Biochemist: This site on a bacterial HTH ArsR-type domain-containing protein mixes exposed leucines and isoleucines with acidic and basic side chains. How can a nanobody cover the greasy part while accommodating the charges? Both chains are numbered sequentially, without an antibody scheme.

The target: MIFFLRSLQKQIKRLSAKIEKEKLIVADLPEISLLILDHAKQHGRITIGEIAKLTSISRNTLKEHFRLLIKRELLSLHGSGRGAWYTLK

The starting nanobody: QVKLEESGGGSVQTGGSLRLTCAASGRTDSIYAMGWFRQAPGKEREFVSGIFIKYGVPGYADSVKGRFTISRDNAKNTVDLQMNSLKPEDTAIYYCAAAATRTPLADAGQYDYWGQGTQVTVSS

Predicted complex (target, then binder):
Amino acid sequence: MIFFLRSLQKQIKRLSAKIEKEKLIVADLPEISLLILDHAKQHGRITIGEIAKLTSISRNTLKEHFRLLIKRELLSLHGSGRGAWYTLK
Amino acid sequence: QVKLEESGGGSVQTGGSLRLTCAASGRTDSIYAMGWFRQAPGKEREFVSGIFIKYGVPGYADSVKGRFTISRDNAKNTVDLQMNSLKPEDTAIYYCAAAATRTPLADAGQYDYWGQGTQVTVSS
């Protein structure tokens, strides 16, 4: 009994720390970046063109937000040019 | 079920301003996005502006960028469209719409709920 409870408490503490770390990583992101991450979570892979169509935000403006998300290691880039697509890292 | 009511329409001269408000009631917790569409006589309905409710991310048609601002108030369940520097070409019936599913802001066919519309008239 006590052995299993201590193990469960340890896992809960680890999960809580991971959740708090993730909150800190995204806490200063613009709302559009949070939407991009949420869309990637729901669809697995996304493109800048898909977000541009979804939001009616220009591709040039979106490129800046995608670049930030790559720099912060929240997205992974695959392919190049018009074939580029993104996933959660 | 969601009900939408528009208000704030009216007549103004070129260069004037109007503020439209759309009030949502009913199952507003299910709303993913809200948008404004407009239809002038003899023309097809067109997207004006929309906003994703969860994150407050706005989107605009190219024809209104820099002149119109969309905002939300989740406590009041309202979305406002501040329309500045109005032109005669902005004359139309303005419709509020709401989507309960993830949809592109500009895709009118994917919006589930529609208001009755409010007239905006811009004279030269």
């Amino acid at each position: 009994m006590i052995f299993f409870l201590r193990s469960l408490q340890k896992q809960i503490k680890r999960l809580s720390a991971k959740i708090e770390k993730e909150k800190l990583i995204v806490a200063d992101l613009p709302e559009i970046s949070l939407l991009i991450l949420d869309h990637a979570k729901q669809h697995g892979r996304i493109t800048i063109g898909e977000i541009a169509k979804l939001t009616s935000i220009s591709r040039n403006t979106l490129k800046e937000h995608f670049r930030l998300l790559i720099k912060r290691e929240l997205l992974s880039l695959h392919g190049s040019g018009r074939g580029a697509w993104y996933t959660l890292k | 079920q969601v009900k939408l009511e528009e208000s704030g329409g009216g007549s103004v001269q070129t260069g004037g301003s109007l503020r439209l408000t759309c009030a949502a009631s009913g199952r507003t917790d299910s709303i993913y996005a809200m948008g404004w569409f407009r239809q002038a006589p003899g023309k097809e309905r067109e997207f004006v502006s929309g906003i994703f409710i969860k994150y407050g991310v706005p989107g605009y048609a190219d024809s209104v960028k820099g002149r119109f601002t969309i905002s939300r108030d989740n406590a009041k369940n309202t979305v406002d469209l501040q329309m500045n520097s109005l032109k005669p070409e902005d004359t139309a019936i303005y419709y509020c719409a709401a989507a309960a599913t993830r949809t592109p802001l500009a895709d009118a066919g994917q919006y589930d709920y529609w208001g009755q519309g409010t007239q905006v008239t811009v004279s030269s």

Structural biologist: All the structures and binding effects here are computed, so however plausible, they remain predictions. Initially, the binder's CDR2 lays Phe52, Tyr55 and Val57 around target Leu35. In CDR3, Arg102 pairs with target Asp38, Pro104 rests on Lys53 and Leu54, and Leu105 makes a backbone hydrogen bond with Leu54.

Biochemist: What happens on swapping the binder's tyrosine 55 to leucine and leucine 105 to phenylalanine?

Structural biologist: Predicted binding is weaker. Tyr55 lay against target Leu34, Leu35 and Asp38, but this variant has no reliable pose, so neither swap can be singled out.

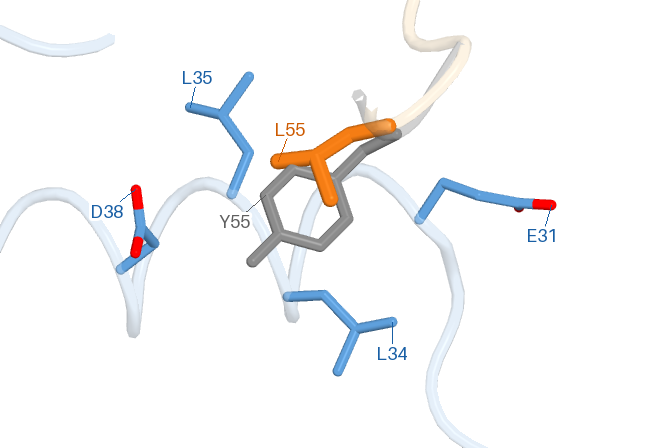
Tyrosine 55 to leucine, overlaid on the earlier pose near target Glu31, Leu34, Leu35 and Asp38, with the old side chain gray, the new orange and the target blue. Throughout, dashed lines are the polar contacts of just the one model drawn; a bond that most other predictions lack is treated as absent in the text.

Biochemist: And glycine 59 to glutamate with arginine 102 to isoleucine?

Structural biologist: That comes out behind in the prediction. Its placement is uncertain, though isoleucine cannot keep the salt bridge to target Asp38, and glutamate adds bulk and charge where glycine grazed Thr55.

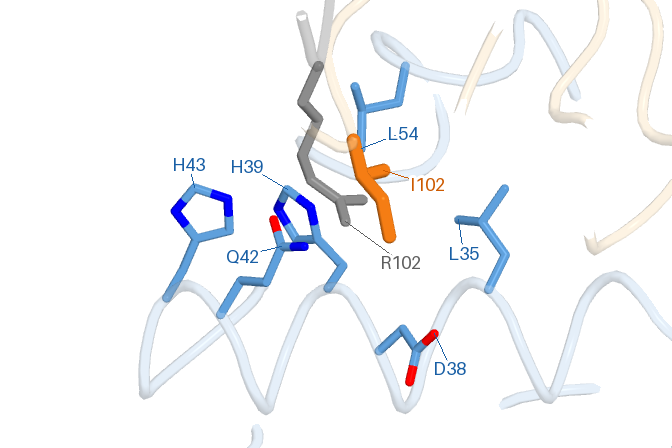
Arginine 102 to isoleucine, with target Leu35, Asp38 and Leu54 among the residues drawn.

Biochemist: What about proline 58 to alanine, in CDR2?

Structural biologist: Predicted binding is greatly improved, making this the running best. Either residue only brushes target Thr55 and Ile57, though binder Arg102 now leans on Leu54. Perhaps removing proline's ring lets the loop settle differently; the contacts hardly explain so large a gain.

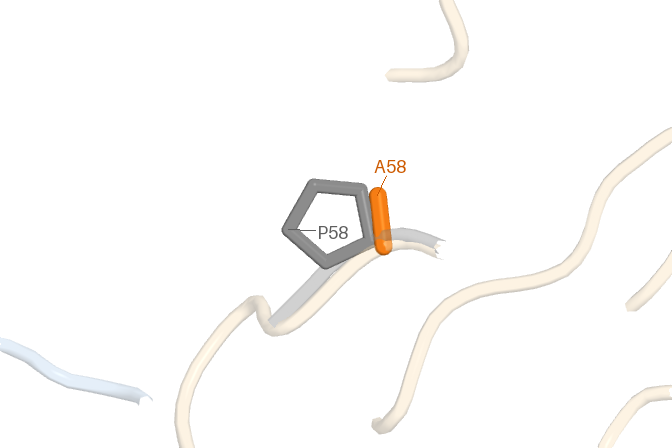
Proline 58 to alanine, with no target residue near enough to draw.

Biochemist: On that background, threonine 103 to serine and alanine 106 to aspartate?

Structural biologist: It scores below the running best in the prediction. Position 103 still skims target Leu54, while 106 trades a light touch on Ser56 for a salt bridge with Lys53. An exposed ion pair may barely repay the cost of shedding water.

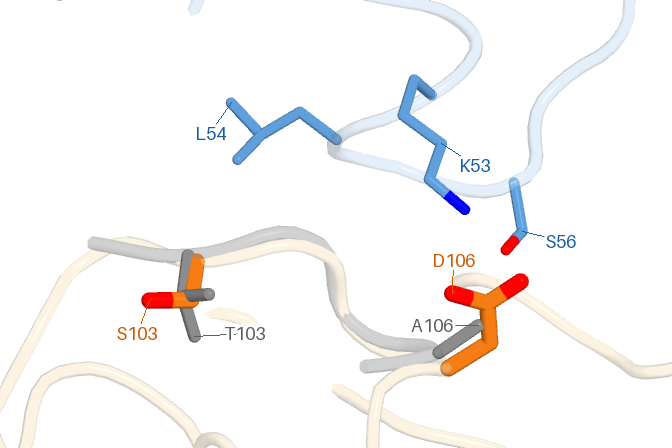
Threonine 103 to serine and alanine 106 to aspartate, beside target Lys53, Leu54 and Ser56.

Biochemist: Tyrosine 55 to arginine, together with arginine 102 to methionine?

Structural biologist: This is a better predicted binder, and both swaps carry forward. Arg55 keeps tyrosine's packing on target Leu34 and Leu35 and forms salt bridges with Glu31 and Asp38. Met102 gives up its predecessor's bridge to Asp38 but lies against Leu35 and Leu54. That division of labor looks sensible, though the credit cannot be split.

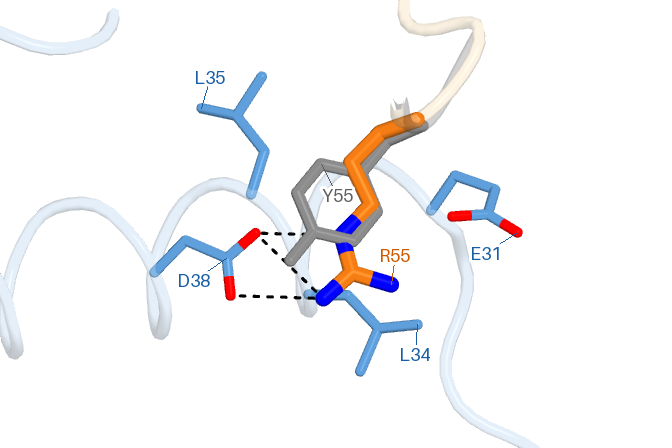
Tyrosine 55 to arginine, beside target Glu31, Leu34, Leu35 and Asp38.

Biochemist: How does valine 57 to isoleucine fare?

Structural biologist: Predicted binding is much weaker. Both residues contact target Glu31, Ile32 and Leu35, so the contacts give no reason. I suspect the spot is too snug for another carbon.

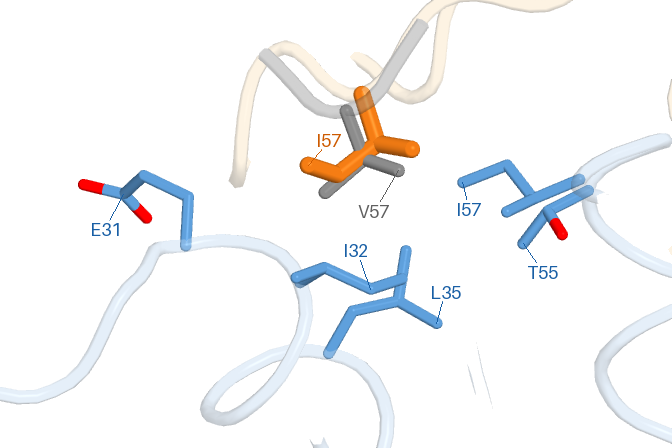
Valine 57 to isoleucine, among target Glu31, Ile32, Leu35, Thr55 and Ile57.

Biochemist: Arginine 55 to serine with alanine 58 to leucine?

Structural biologist: The pair comes out far behind in the prediction, with no dependable docking. Serine lacks the length and charge to bridge target Glu31 and Asp38, and leucine may crowd the loop near Thr55 and Ile57.

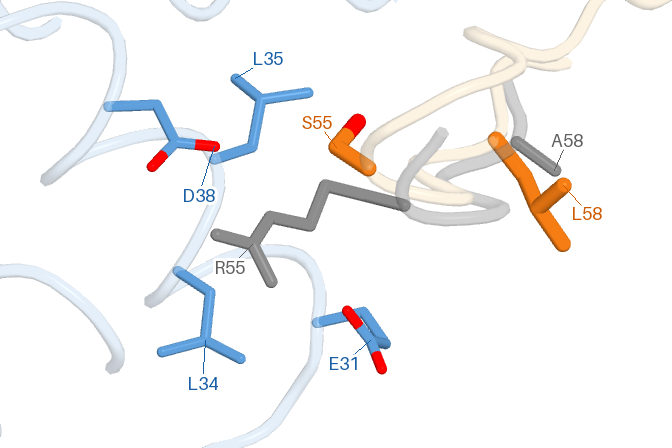
Arginine 55 to serine and alanine 58 to leucine, overlaid on the earlier pose near target Glu31, Leu34, Leu35 and Asp38.

Biochemist: Tyrosine 32 to glutamate, in CDR1, with threonine 103 to alanine?

Structural biologist: Predicted binding is stronger, and this becomes the running best. The contacts don't show why: position 32 has no lasting partner either way, 103 still just grazes target Leu54, and binder Met102 actually loses its packing on Leu35 and Leu54.

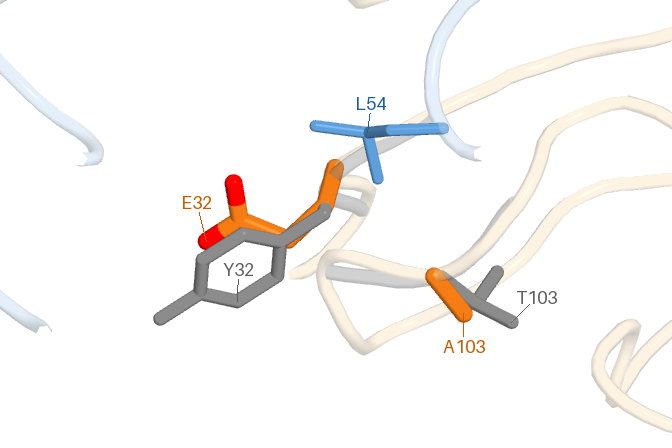
Tyrosine 32 to glutamate and threonine 103 to alanine, with target Leu54.

Biochemist: Alanine 99 to glutamine and alanine 108 to glutamate?

Structural biologist: Predicted binding is essentially unchanged, so neither is kept. Both CDR3 positions stay without steady target contact, and binder Met102 regains target Leu54 to no evident benefit.

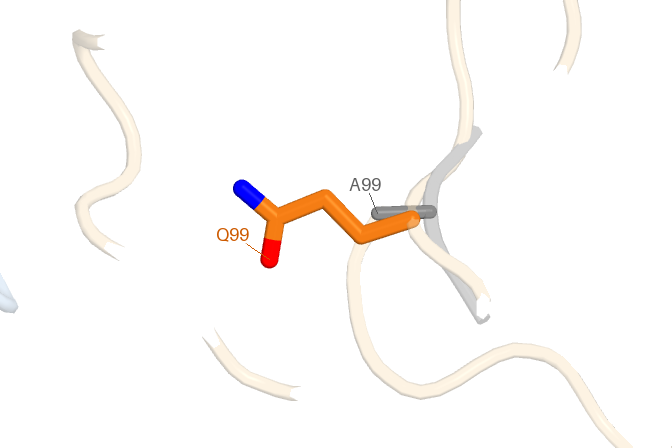
Alanine 99 to glutamine, with no target residue within drawing range.

Biochemist: Phenylalanine 52 to glycine plus arginine 55 to leucine?

Structural biologist: That is a far poorer predicted binder, and its pose is unresolved. Glycine removes the ring that covered target Leu35, Leu54 and Thr55, while leucine cannot pair with either acid. Both losses could matter.

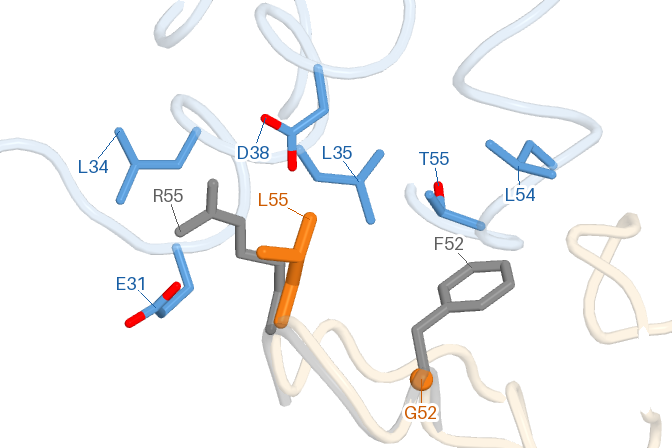
Phenylalanine 52 to glycine and arginine 55 to leucine, overlaid on the earlier pose by target Glu31, Leu34, Leu35, Asp38, Leu54 and Thr55.

Biochemist: What does valine 57 to isoleucine do in the present background?

Structural biologist: Again, predicted binding is sharply reduced. Isoleucine keeps valine's three partners and also reaches target Thr55. Touching more need not mean fitting better.

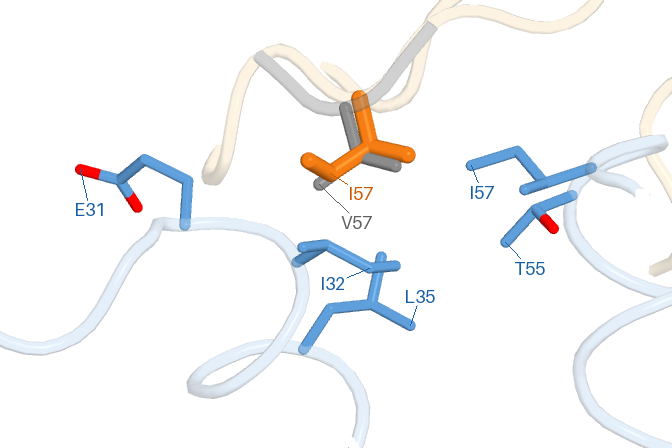
Valine 57 to isoleucine, surrounded by target Glu31, Ile32, Leu35, Thr55 and Ile57.

Biochemist: Methionine 34 to threonine with arginine 55 to tyrosine?

Structural biologist: They come out about level in the prediction, leaving the running best in place. Binder position 34 has no steady target contact. Tyr55 forfeits both salt bridges but packs against target Leu34, Leu35 and Asp38 and hydrogen-bonds to Asp38, while binder Met102 recovers Leu35. These gains may compensate.

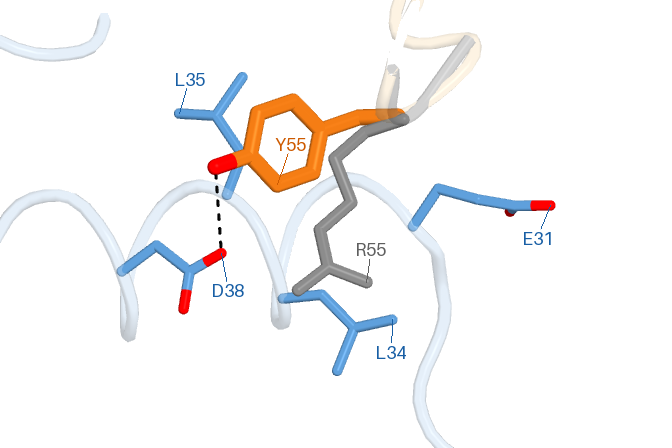
Arginine 55 to tyrosine, beside target Glu31, Leu34, Leu35 and Asp38.

Biochemist: And arginine 55 to tyrosine with aspartate 107 to glutamate?

Structural biologist: Predicted binding is about the same, and neither swap stays. Tyr55 repeats those contacts. The longer Glu107 reaches target Lys53, which aspartate did not, and binder Lys54 pairs with target Asp38, yet these new salt bridges bring no net gain.

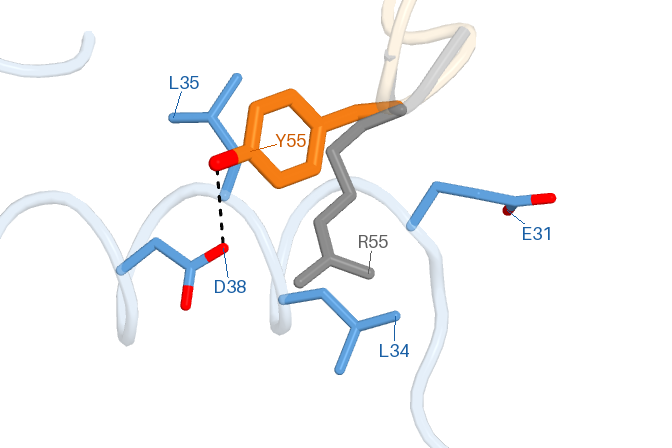
Arginine 55 to tyrosine, facing target Glu31, Leu34, Leu35 and Asp38.

Biochemist: Phenylalanine 52 to tyrosine, also with arginine 55 to tyrosine?

Structural biologist: This scores far below the running best in the prediction. Tyr55 behaves as in the two neutral variants, so suspicion falls on Tyr52. It keeps phenylalanine's packing and adds a hydrogen bond to the backbone of target Leu54, but fitting a hydroxyl into that greasy spot may cost more than the bond returns.

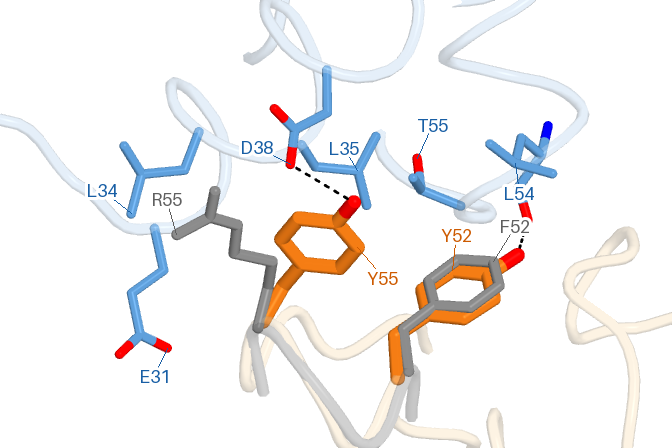
Phenylalanine 52 to tyrosine and arginine 55 to tyrosine, with target Glu31, Leu34, Leu35, Asp38, Leu54 and Thr55.

Biochemist: Phenylalanine 52 to leucine and proline 104 to arginine?

Structural biologist: Predicted binding is greatly reduced, and no trustworthy pose emerges. Leucine lacks the ring's broad face, and arginine would put positive charge where proline rested against target Lys53 and Leu54.

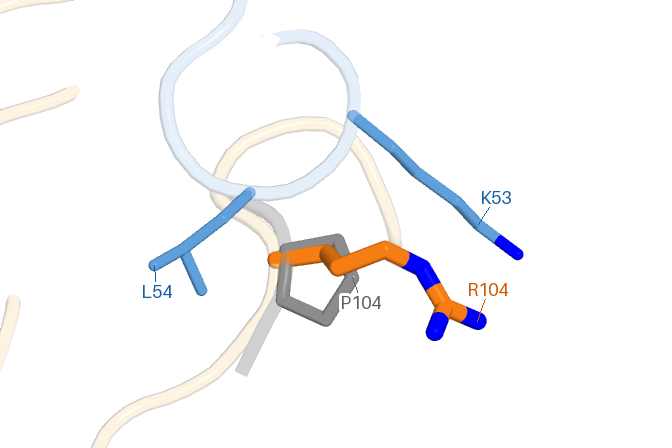
Proline 104 to arginine, overlaid on the earlier pose near target Lys53 and Leu54.

Biochemist: Proline 104 to leucine with leucine 105 to phenylalanine?

Structural biologist: It is a much poorer predicted binder, with uncertain placement. In the running best, Leu105 packs against target Thr55 and bonds to Leu54's backbone. Phenylalanine could make that bond too, so its bulk or the loss of proline's rigidity seems the likelier trouble.

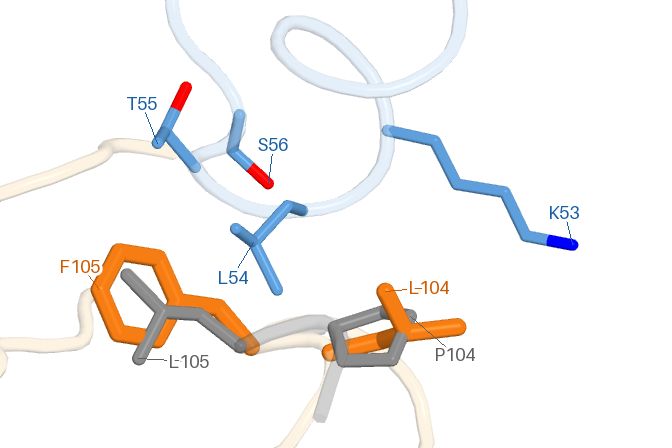
Proline 104 to leucine and leucine 105 to phenylalanine, overlaid on the earlier pose by target Lys53, Leu54, Thr55 and Ser56.

Biochemist: Phenylalanine 52 to proline and glycine 59 to asparagine?

Structural biologist: Predicted binding is far weaker, without a settled pose. Proline removes the aromatic contact and may distort CDR2, while asparagine needs room where glycine just brushed target Thr55 and Ser56.

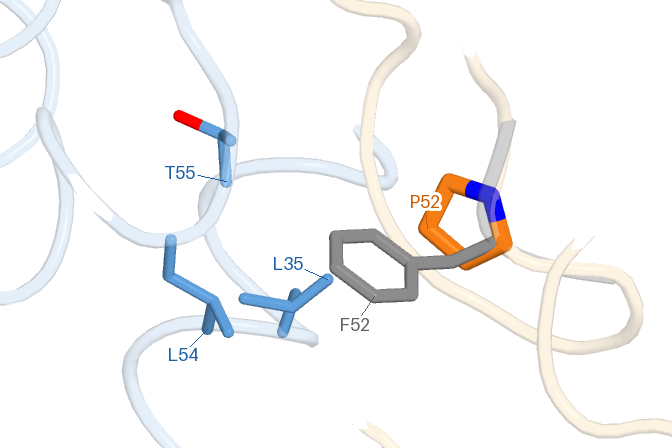
Phenylalanine 52 to proline, overlaid on the earlier pose near target Leu35, Leu54 and Thr55.

Biochemist: Proline 104 to leucine with alanine 106 to asparagine?

Structural biologist: The variant comes out far behind in the prediction and cannot be placed reliably. Ala106 only skimmed target Ser56, and every variant lacking Pro104 fares badly, which suggests the proline matters, although it is never swapped alone.

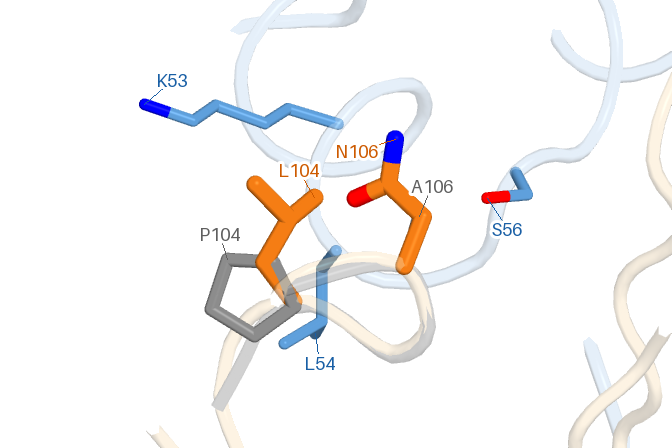
Proline 104 to leucine and alanine 106 to asparagine, overlaid on the earlier pose by target Lys53, Leu54 and Ser56.

Biochemist: Which design is best overall?

Structural biologist: The one carrying Glu32, Arg55, Ala58, Met102 and Ala103. Its predicted binding is far stronger than the start's, and its interface is modelled with confidence.

Its sequence: QVKLEESGGGSVQTGGSLRLTCAASGRTDSIEAMGWFRQAPGKEREFVSGIFIKRGVAGYADSVKGRFTISRDNAKNTVDLQMNSLKPEDTAIYYCAAAATMAPLADAGQYDYWGQGTQVTVSS

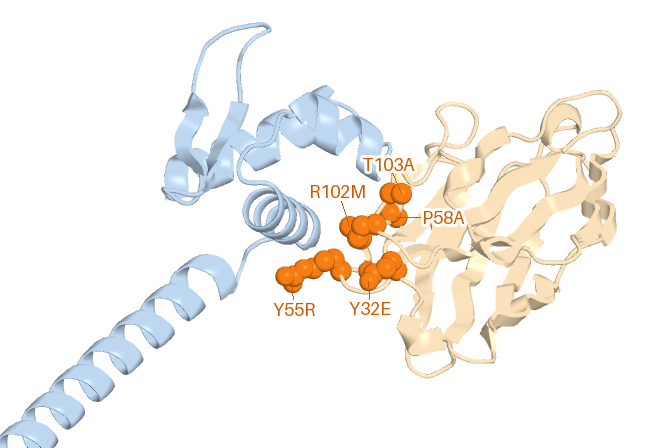
The final complex, with the target pale blue, the binder pale orange and side chains differing from the start as orange spheres.

Biochemist: So what does this target want from a binder?

Structural biologist: The predictions favor a closely fitted nonpolar core: binder Phe52 over target Leu35, Leu54 and Thr55, and compact Val57 against Glu31, Ile32 and Leu35. Binder position 55 suits a long side chain that covers target Leu34 and offers Asp38 a polar partner, either arginine or tyrosine. In CDR3, they favor Pro104 against target Lys53 and Leu54, with Leu105 making its backbone bond to Leu54. Alanine is preferred to proline at binder position 58.

They disfavor extra bulk at 57 and, less certainly because those swaps come in pairs, replacing Phe52, Gly59, Pro104 or Leu105, or putting serine or leucine at 55. Variants adding a salt bridge to target Lys53 show no predicted gain, so fit at the core appears to matter more than extra contacts at the rim.